# Replacements in a minibinder against MobC

The target was the plasmid mobilization relaxosome protein MobC, from Bacteroidales.

Target sequence: MRKQLDSLPLSGYNKTDILDIRNIVRSIKFSCNDLTAVRERMRKAGYTSISTFGRDCILNTAIIERVSSEQMATLNELIRERNNLNQIARACNAGRCWSVANEASALIRKLDAAISLFNENKP

Starting binder: MSEEERRLYLAVLEVAARFLRAAIRVMPLAPEVKEELDALARRVEEAAADGEGDPDELSEILMEAFDRFFEAYEREREAAR

The two are predicted to dock like this:
């Protein structure tokens, strides 16, 4: 009686199986304190592979927004002040206070630059 | 400059100084730099609010404070790279 299970032809691979191969490497730097904390979390959760643990955490953890409610309130304050300055500049132009209007416009450019820096720093 | 123009100019400077103080509070700058820049911006804000000082001089101080603010932030970004 010969082997009956070995002769079946295989159909081709499913595309999903190829895309799920874990062959892409990305490195993460840890401090000694970080790594100690990570390993303790792994132990409590029953993990032995930092790669598997890290991937599960990254894929399944809710992302905490880096912009706090306090930072959003400050951004709104900055935009409000910029708009206030623009209204003053418009009033100065309408009243033909050209030197004040020119100064306000110069300051508005500074304010816009600062707001742009704030937006670069939010996640 | 007329008194109305002077008051409008001081109002502009007060608003812009208040803006800069808020921006200083939230940006990632060294504490000593924040204190120095805040002192400049506060001086302009308070003088403008009290109706005191020369608006042209206050404007120069505030423009310099903005420039130093941007320079300090750029230094922090370069140090973090």
């Amino acid at each position: 009686m010969r082997k009956q299970l070995d002769s079946l032809p295989l159909s081709g691979y499913n595309k999903t199986d190829i895309l799920d191969i874990r062959n892409i490497v990305r490195s993460i730097k840890f401090s000694c304190n970080d790594l100690t904390a990570v390993r303790e979390r792994m132990r409590k959760a029953g993990y032995t592979s930092i790669s598997t643990f890290g991937r599960d955490c990254i894929l399944n953890t809710a992302i905490i927004e880096r912009v706090s409610s306090e930072q959003m309130a400050t951004l709104n304050e900055l935009i409000r002040e910029r708009n206030n300055l623009n209204q003053i500049a418009r009033a100065c132009n309408a009243g033909r206070c050209w030197s004040v209007a020119n100064e306000a416009s110069a300051l508005i450019r500074k304010l816009d630059a600062a707001i742009s820096l704030f937006n670069e720093n939010k996640p | 400059m007329s008194e109305e123009e002077r008051r409008l100019y001081l109002a502009v400077l007060e608003v812009a100084a208040r803006f800069l103080r808020a921006a200083i509070r939230v940006m990632p700058l060294a504490p000593e730099v924040k204190e120095e820049l805040d002192a400049l911006a506060r001086r302009v804000e308070e003088a403008a609010a009290d109706g005191e000082g020369d608006p042209d001089e206050l404007s120069e101080i505030l423009m310099e404070a903005f420039d130093r603010f941007f320079e300090a932030y750029e230094r922090e970004r370069e140090a973090a790279r």

All structures and effects on binding described here were computed rather than measured.

## S59F

Predicted affinity was higher with S59F. Ser59, in the binder's third helix, had hydrogen-bonded to the target's Glu103. The phenylalanine lay against both Glu103 and Leu107, and the binder's Leu62 now reached that leucine too. Covering nonpolar surface was probably worth more than the hydrogen bond. This mutant became the reference.

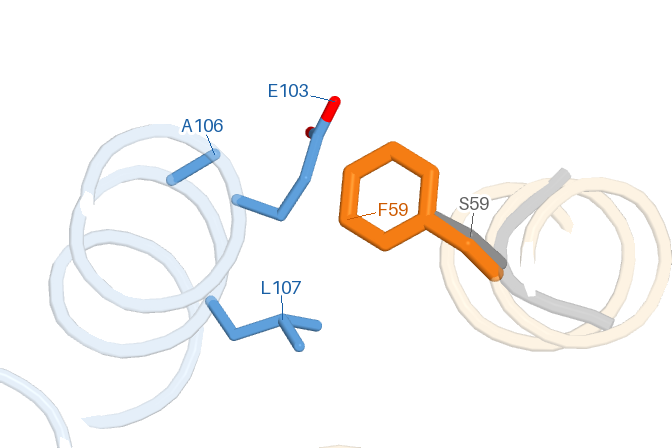
S59F beside Glu103, Ala106 and Leu107, with the old side chain gray, the new one orange and target residues blue. These views use one predicted model apiece and draw its polar contacts as dashes; the text follows the consensus of the predictions, so the two can differ.

## E5R

E5R came out behind the reference in the prediction. Glu5, in the binder's first helix, had rested on Cys97 in a target loop, whereas arginine only grazed Cys97 and Val100. The looser fit may explain the loss, and glutamate stayed.

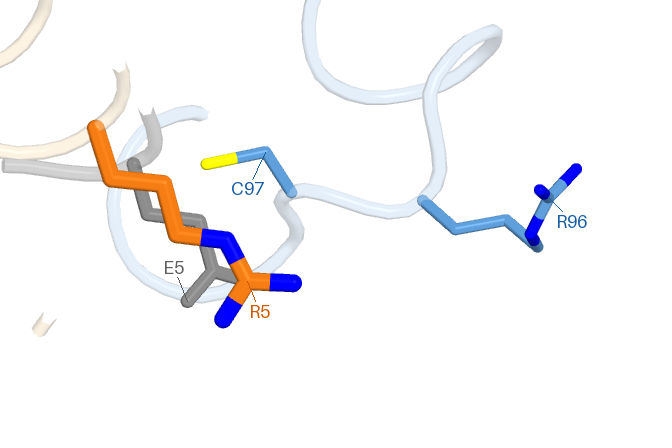
E5R with the target's Arg96 and Cys97.

## E4L

Replacing the binder's Glu4 with leucine left predicted affinity about the same. Neither side chain made lasting contact with MobC, so the added hydrophobicity apparently had nothing to cover. The reference stood.

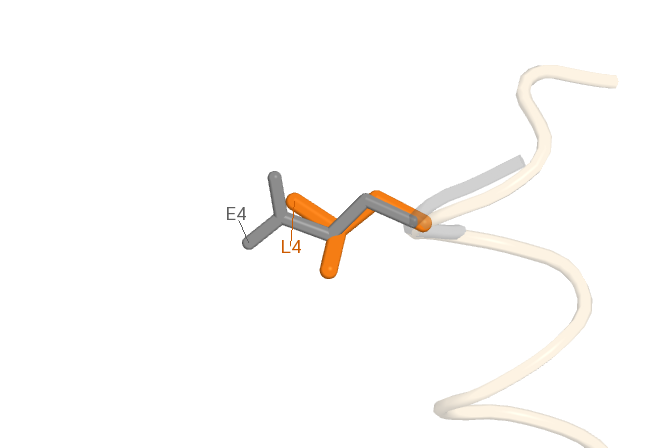
E4L, with no target residue near enough to be drawn.

## F66R

The F66R mutant fell far behind in the prediction and was dropped. Phe66, in the third helix, had sat against the target's Leu107, Lys110 and Leu111. With arginine, the binder could not be placed reliably. A positive charge between leucines and beside a lysine would be a poor substitute for a nonpolar ring.

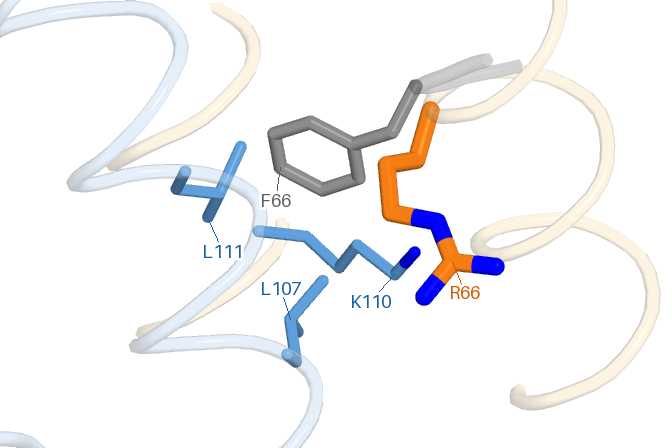
F66R with the target's Leu107, Lys110 and Leu111.

## A16W and M63Y

Together, A16W and M63Y gave much lower predicted affinity. The binder's Ala16 had touched the target's Leu107, and its Met63 both Leu107 and Lys110. The mutant docked differently, with tryptophan against the target's Glu81, Arg82, Leu85 and Leu111, and tyrosine against Arg82. The original arrangement may have lacked room for one or both rings. Neither was kept.

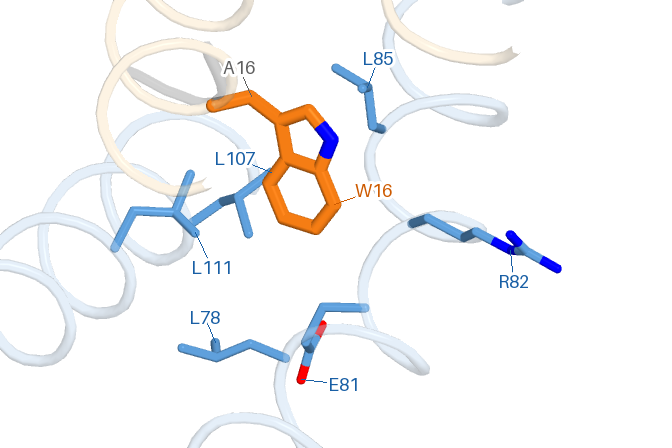
A16W near the target's Glu81, Arg82, Leu85 and Leu111, with the old binder laid onto the new pose.

## F70V

Predicted affinity was lower with F70V. The binder's Phe70 had spanned Lys110, Ala113, Ala114 and Leu117 along a target helix, while valine only brushed Leu117. The binder's Phe69 moved onto Ala114 and Leu117, but contacts on the first helix were lost, including the salt bridge from Arg25 to the target's Glu77. Valine seemed too short for this patch, and phenylalanine remained.

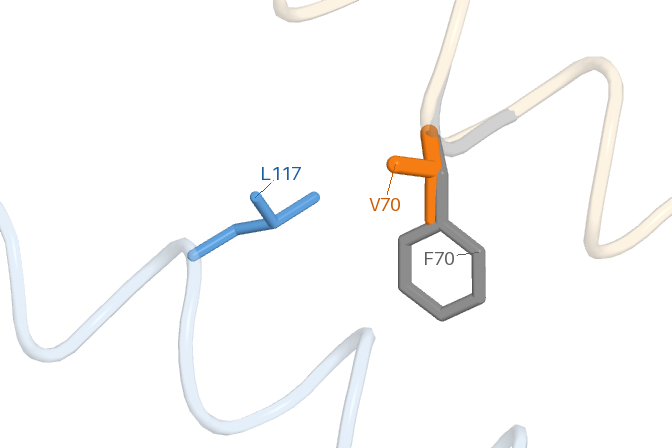
F70V and the target's Leu117, with the old binder laid onto the new pose.

## F19L and M27N

The mutant combining F19L and M27N came out far behind in the prediction and was discarded. The binder's Phe19 had bridged the target's helices, touching Leu78, Glu81, Leu111, Ala114 and Ile115, while Met27, in a binder loop, had covered Leu117 and Phe118. No dependable docking emerged for the mutant. Either the smaller leucine or the polar asparagine could have undone this hydrophobic packing.

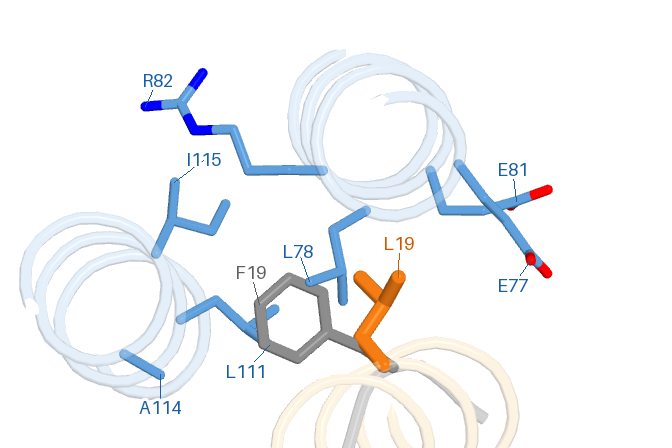
F19L among target residues including Leu78, Glu81, Leu111, Ala114 and Ile115.

## A22L

A22L made little difference to predicted affinity. Ala22, in the first helix, had hardly reached the target's Thr74, Glu77 and Leu78, and leucine settled against the latter two. However, the binder's Arg25 and Arg77 lost their salt bridges to the target's Glu77 and Glu120, respectively, perhaps cancelling the gain. The reference was unchanged.

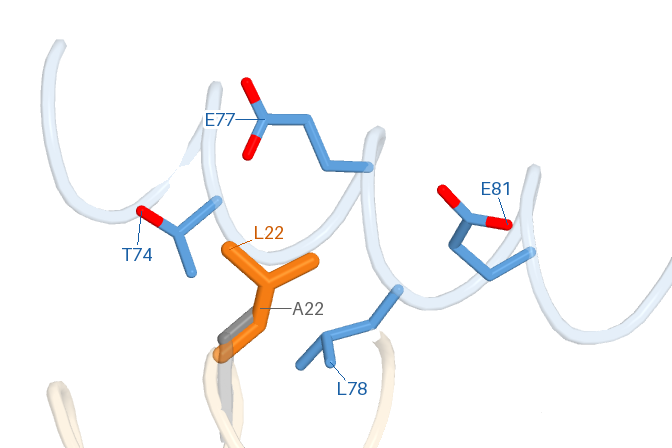
A22L with the target's Thr74, Glu77, Leu78 and Glu81.

## D67Q

In the prediction, D67Q finished about level with the reference. The binder's Asp67 had formed a salt bridge with the target's Lys110, which neutral glutamine scarcely touched. That pair evidently added little, as is common for salt bridges exposed to water. Aspartate was retained.

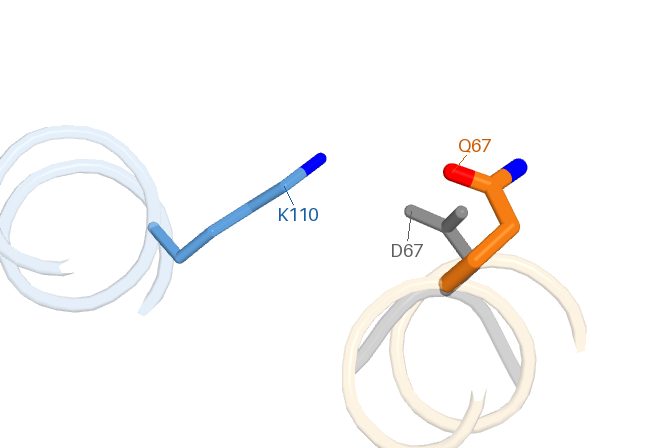
D67Q beside the target's Lys110.

## R18M and Y73W

Predicted affinity was far lower for R18M with Y73W. The binder's Arg18 had paired with the target's Glu81, and methionine gave up that salt bridge and nearly all contact. In the third helix, tryptophan kept Tyr73's contact with the target's Leu117 and added Asn121. The binder's Phe19, Met27 and Met63 also lost contacts, suggesting a wider disturbance that could not be assigned to either replacement. Both were dropped.

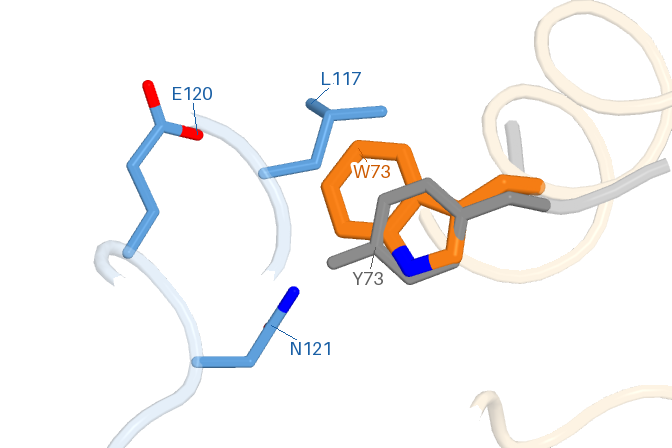
Y73W with the target's Leu117, Glu120 and Asn121.

## Y9R and F70L

Pairing Y9R with F70L left predicted affinity essentially unchanged. Tyr9, in the first helix, had leaned on the target's Val100 and Glu103; arginine kept Val100 and formed a salt bridge with Glu103. Leucine at binder position 70 retained the target's Ala113 and Ala114 but lost Lys110 and Leu117, and the binder's Glu5 and Leu8 switched partners. A gain at one site may have masked a loss at the other. The pair was not adopted.

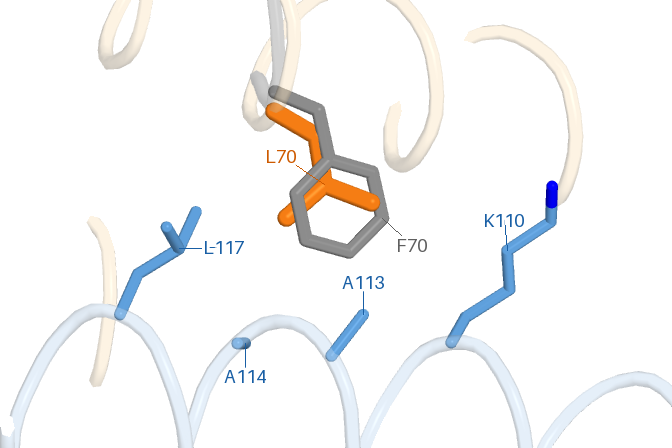
F70L with the target's Lys110, Ala113, Ala114 and Leu117, the old binder laid onto the new pose.

## V12A and A16G

V12A with A16G came out ahead in the prediction. The binder's Val12 had contacted the target's Leu85, Ile88 and Ala104, and its Ala16 had met Leu107. Alanine at 12 made only glancing contacts, and glycine at 16 had no steady partner. The binder's Val15 gained the target's Asn84, while Met63 and Phe66 lost Leu107. These contacts did not explain the improvement, though smaller residues may have let the first helix sit more comfortably. Both replacements entered the reference.

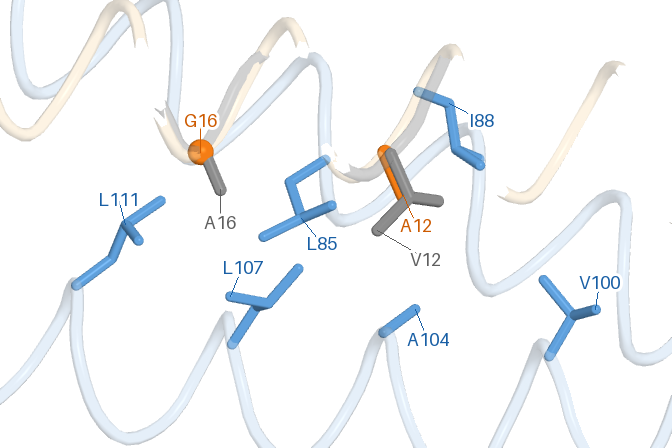
V12A and A16G facing target residues including Leu85, Ile88, Ala104 and Leu107.

## L8F and F70M

With L8F and F70M, predicted affinity dropped sharply. Phenylalanine at binder position 8 kept leucine's contact with the target's Cys92 and added Ala91. Methionine at 70 still covered the target's Ala113, Ala114 and Leu117 but missed Lys110. Such modest changes hardly accounted for so large a loss, and neither replacement could be singled out. The reference stayed as it was.

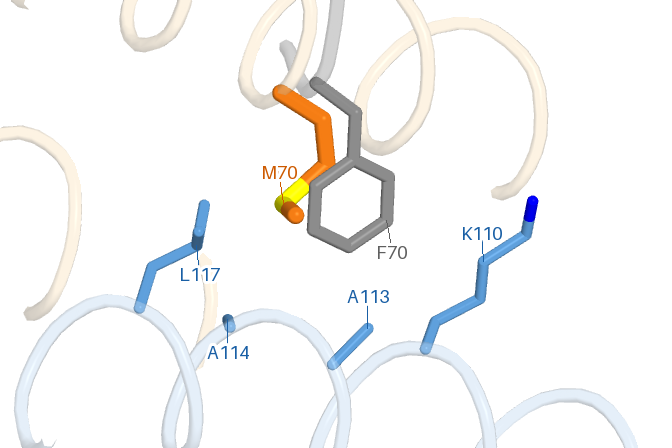
F70M with the target's Lys110, Ala113, Ala114 and Leu117.

## A11F

A11F landed far behind the reference in the prediction. The binder's Ala11 had just brushed the target's Ile88, and phenylalanine found no steady partner. Across the interface, the binder's Phe59 shifted from the target's Leu107 to Ala106, while Met63 regained Leu107. The ring may have disturbed how the binder sat, but the contacts gave no clear cause. Alanine stayed.

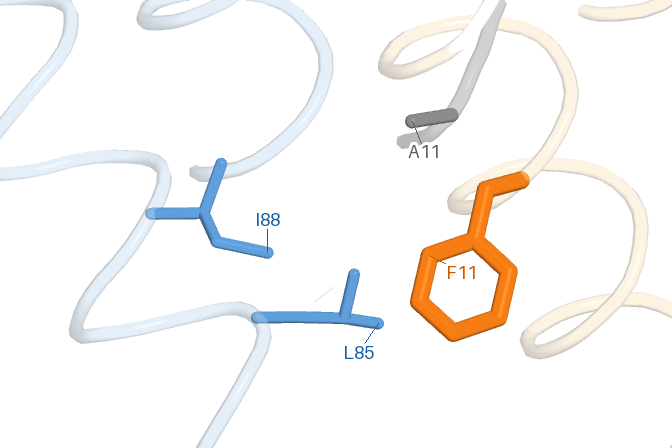
A11F near the target's Leu85 and Ile88.

## V26Y and F70W

Much lower predicted affinity followed from V26Y with F70W. Val26, at the end of the binder's first helix, had fitted against the target's Thr74 and Phe118, and Phe70 had covered the patch from Lys110 to Leu117. With both enlarged, the docking became uncertain. Crowding at either site was plausible, and the mutant was set aside.

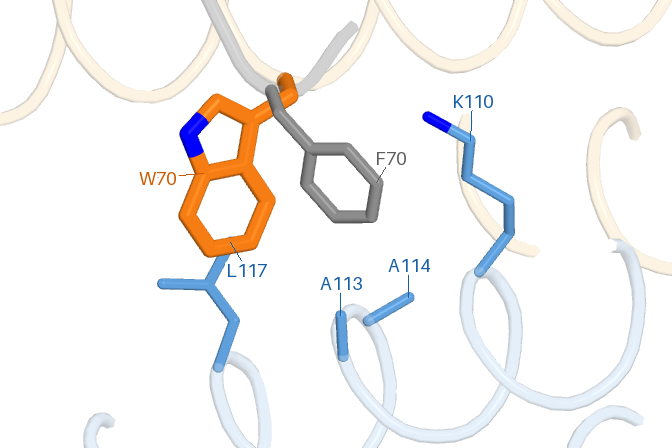
F70W with the target's Lys110, Ala113, Ala114 and Leu117.

## V15I

Predicted affinity barely moved with V15I. Isoleucine kept the contacts of the binder's Val15 with the target's Glu81, Asn84 and Leu85 and added Ile88, which the binder's Leu8 now also touched. The site seemed to tolerate an extra carbon without rewarding it, so valine remained.

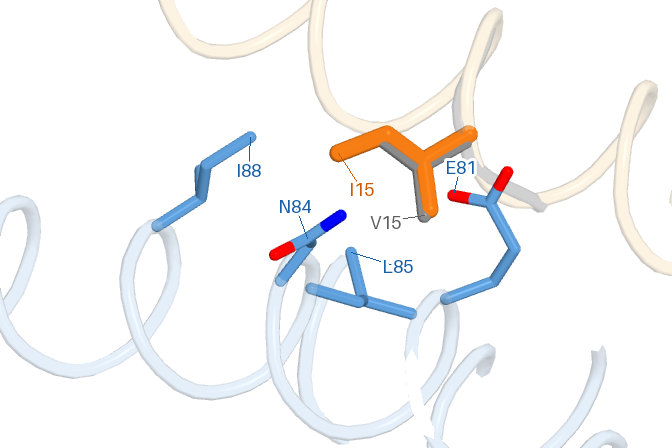
V15I with the target's Glu81, Asn84, Leu85 and Ile88.

## Y9A

The Y9A mutant came out ahead in the prediction. Alanine kept the tyrosine's contact with the target's Val100 and gave up Glu103. In the third helix, Met63 gained the target's Ala106 and Leu107, and Phe66 recovered Leu107, although the binder's Arg77 lost its salt bridge to Glu120. Removing the ring may have let that helix settle more closely. This became the reference.

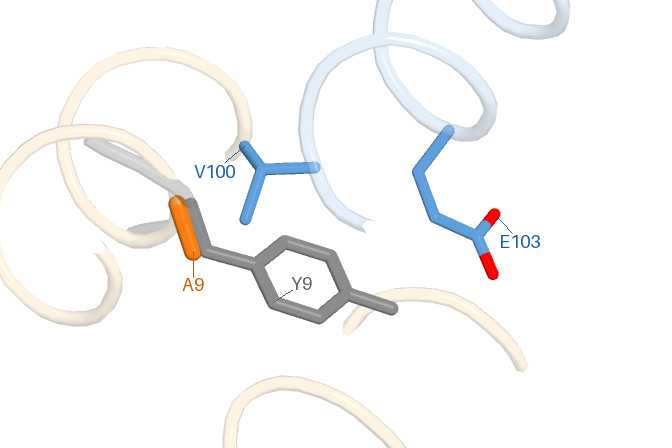
Y9A with the target's Val100 and Glu103.

## A22L and V26A

Predicted affinity was higher when A22L was combined with V26A. Leucine at binder position 22 again reached the target's Glu77 and Leu78, which alanine had only skimmed. Alanine at 26 kept valine's contact with the target's Phe118 but released Thr74. Since A22L alone had been neutral, trimming the residue one turn away may have helped accommodate it, though the reference had also changed in between. Both replacements were kept.

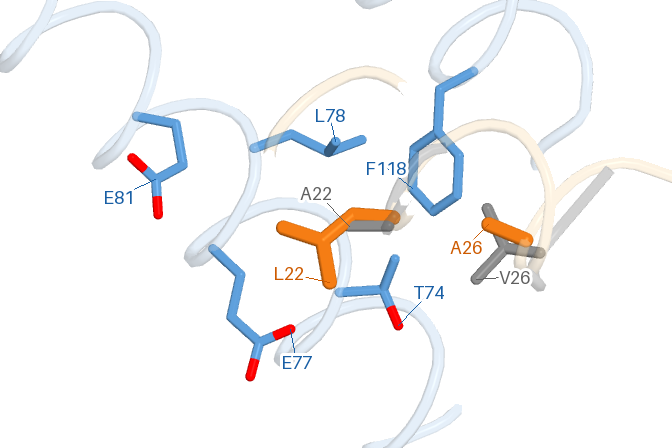
A22L and V26A with the target's Thr74, Glu77, Leu78, Glu81 and Phe118.

## The resulting binder

The best design carried Y9A, V12A, A16G, A22L, V26A and S59F. It came out far ahead of the starting binder in the prediction, with a confidently modelled interface.

Final sequence: MSEEERRLALAALEVGARFLRLAIRAMPLAPEVKEELDALARRVEEAAADGEGDPDELFEILMEAFDRFFEAYEREREAAR

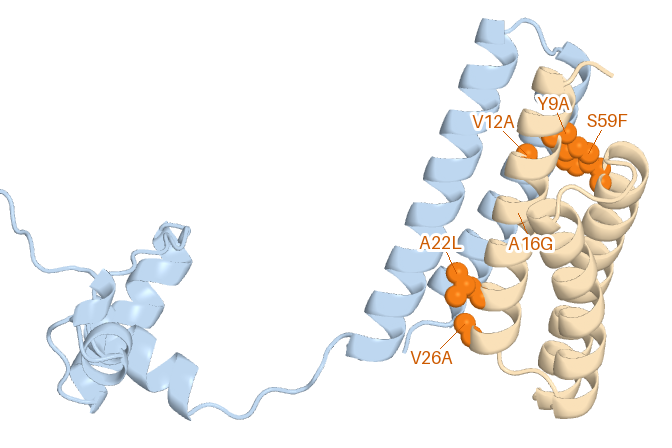
The final complex, with the target pale blue, the binder pale orange and side chains that differ from the start as orange spheres.

## What MobC wants from a binder

The predictions favored hydrophobic coverage of the target's helices. The binder's Phe19 reached Leu78, Leu111 and Ile115, while its Phe59, Leu62, Met63, Phe66, Phe70 and Tyr73 followed the target face from Glu103 to Leu117. Binder Met27 covered the target's Leu117 and Phe118. Single replacements supported phenylalanine at binder positions 59, 66 and 70; the evidence for Phe19 and Met27 came only from a joint change.

Along the first helix, the predictions favored small residues: alanine at 9 and 11, alanine at 12 together with glycine at 16, and alanine at 26 alongside leucine at 22. Position 15 accepted valine or isoleucine. The binder's Asp67 salt bridge appeared dispensable, whereas keeping Arg18 opposite the target's Glu81 looked prudent, though it was never changed alone.

The replacements to avoid were arginine at binder positions 5 or 66, valine at 70 and phenylalanine at 11. Large rings at 8, 16, 26 and 63, and tryptophan at 70 or 73, also warranted caution, since each appeared only in a double mutant with much lower predicted affinity.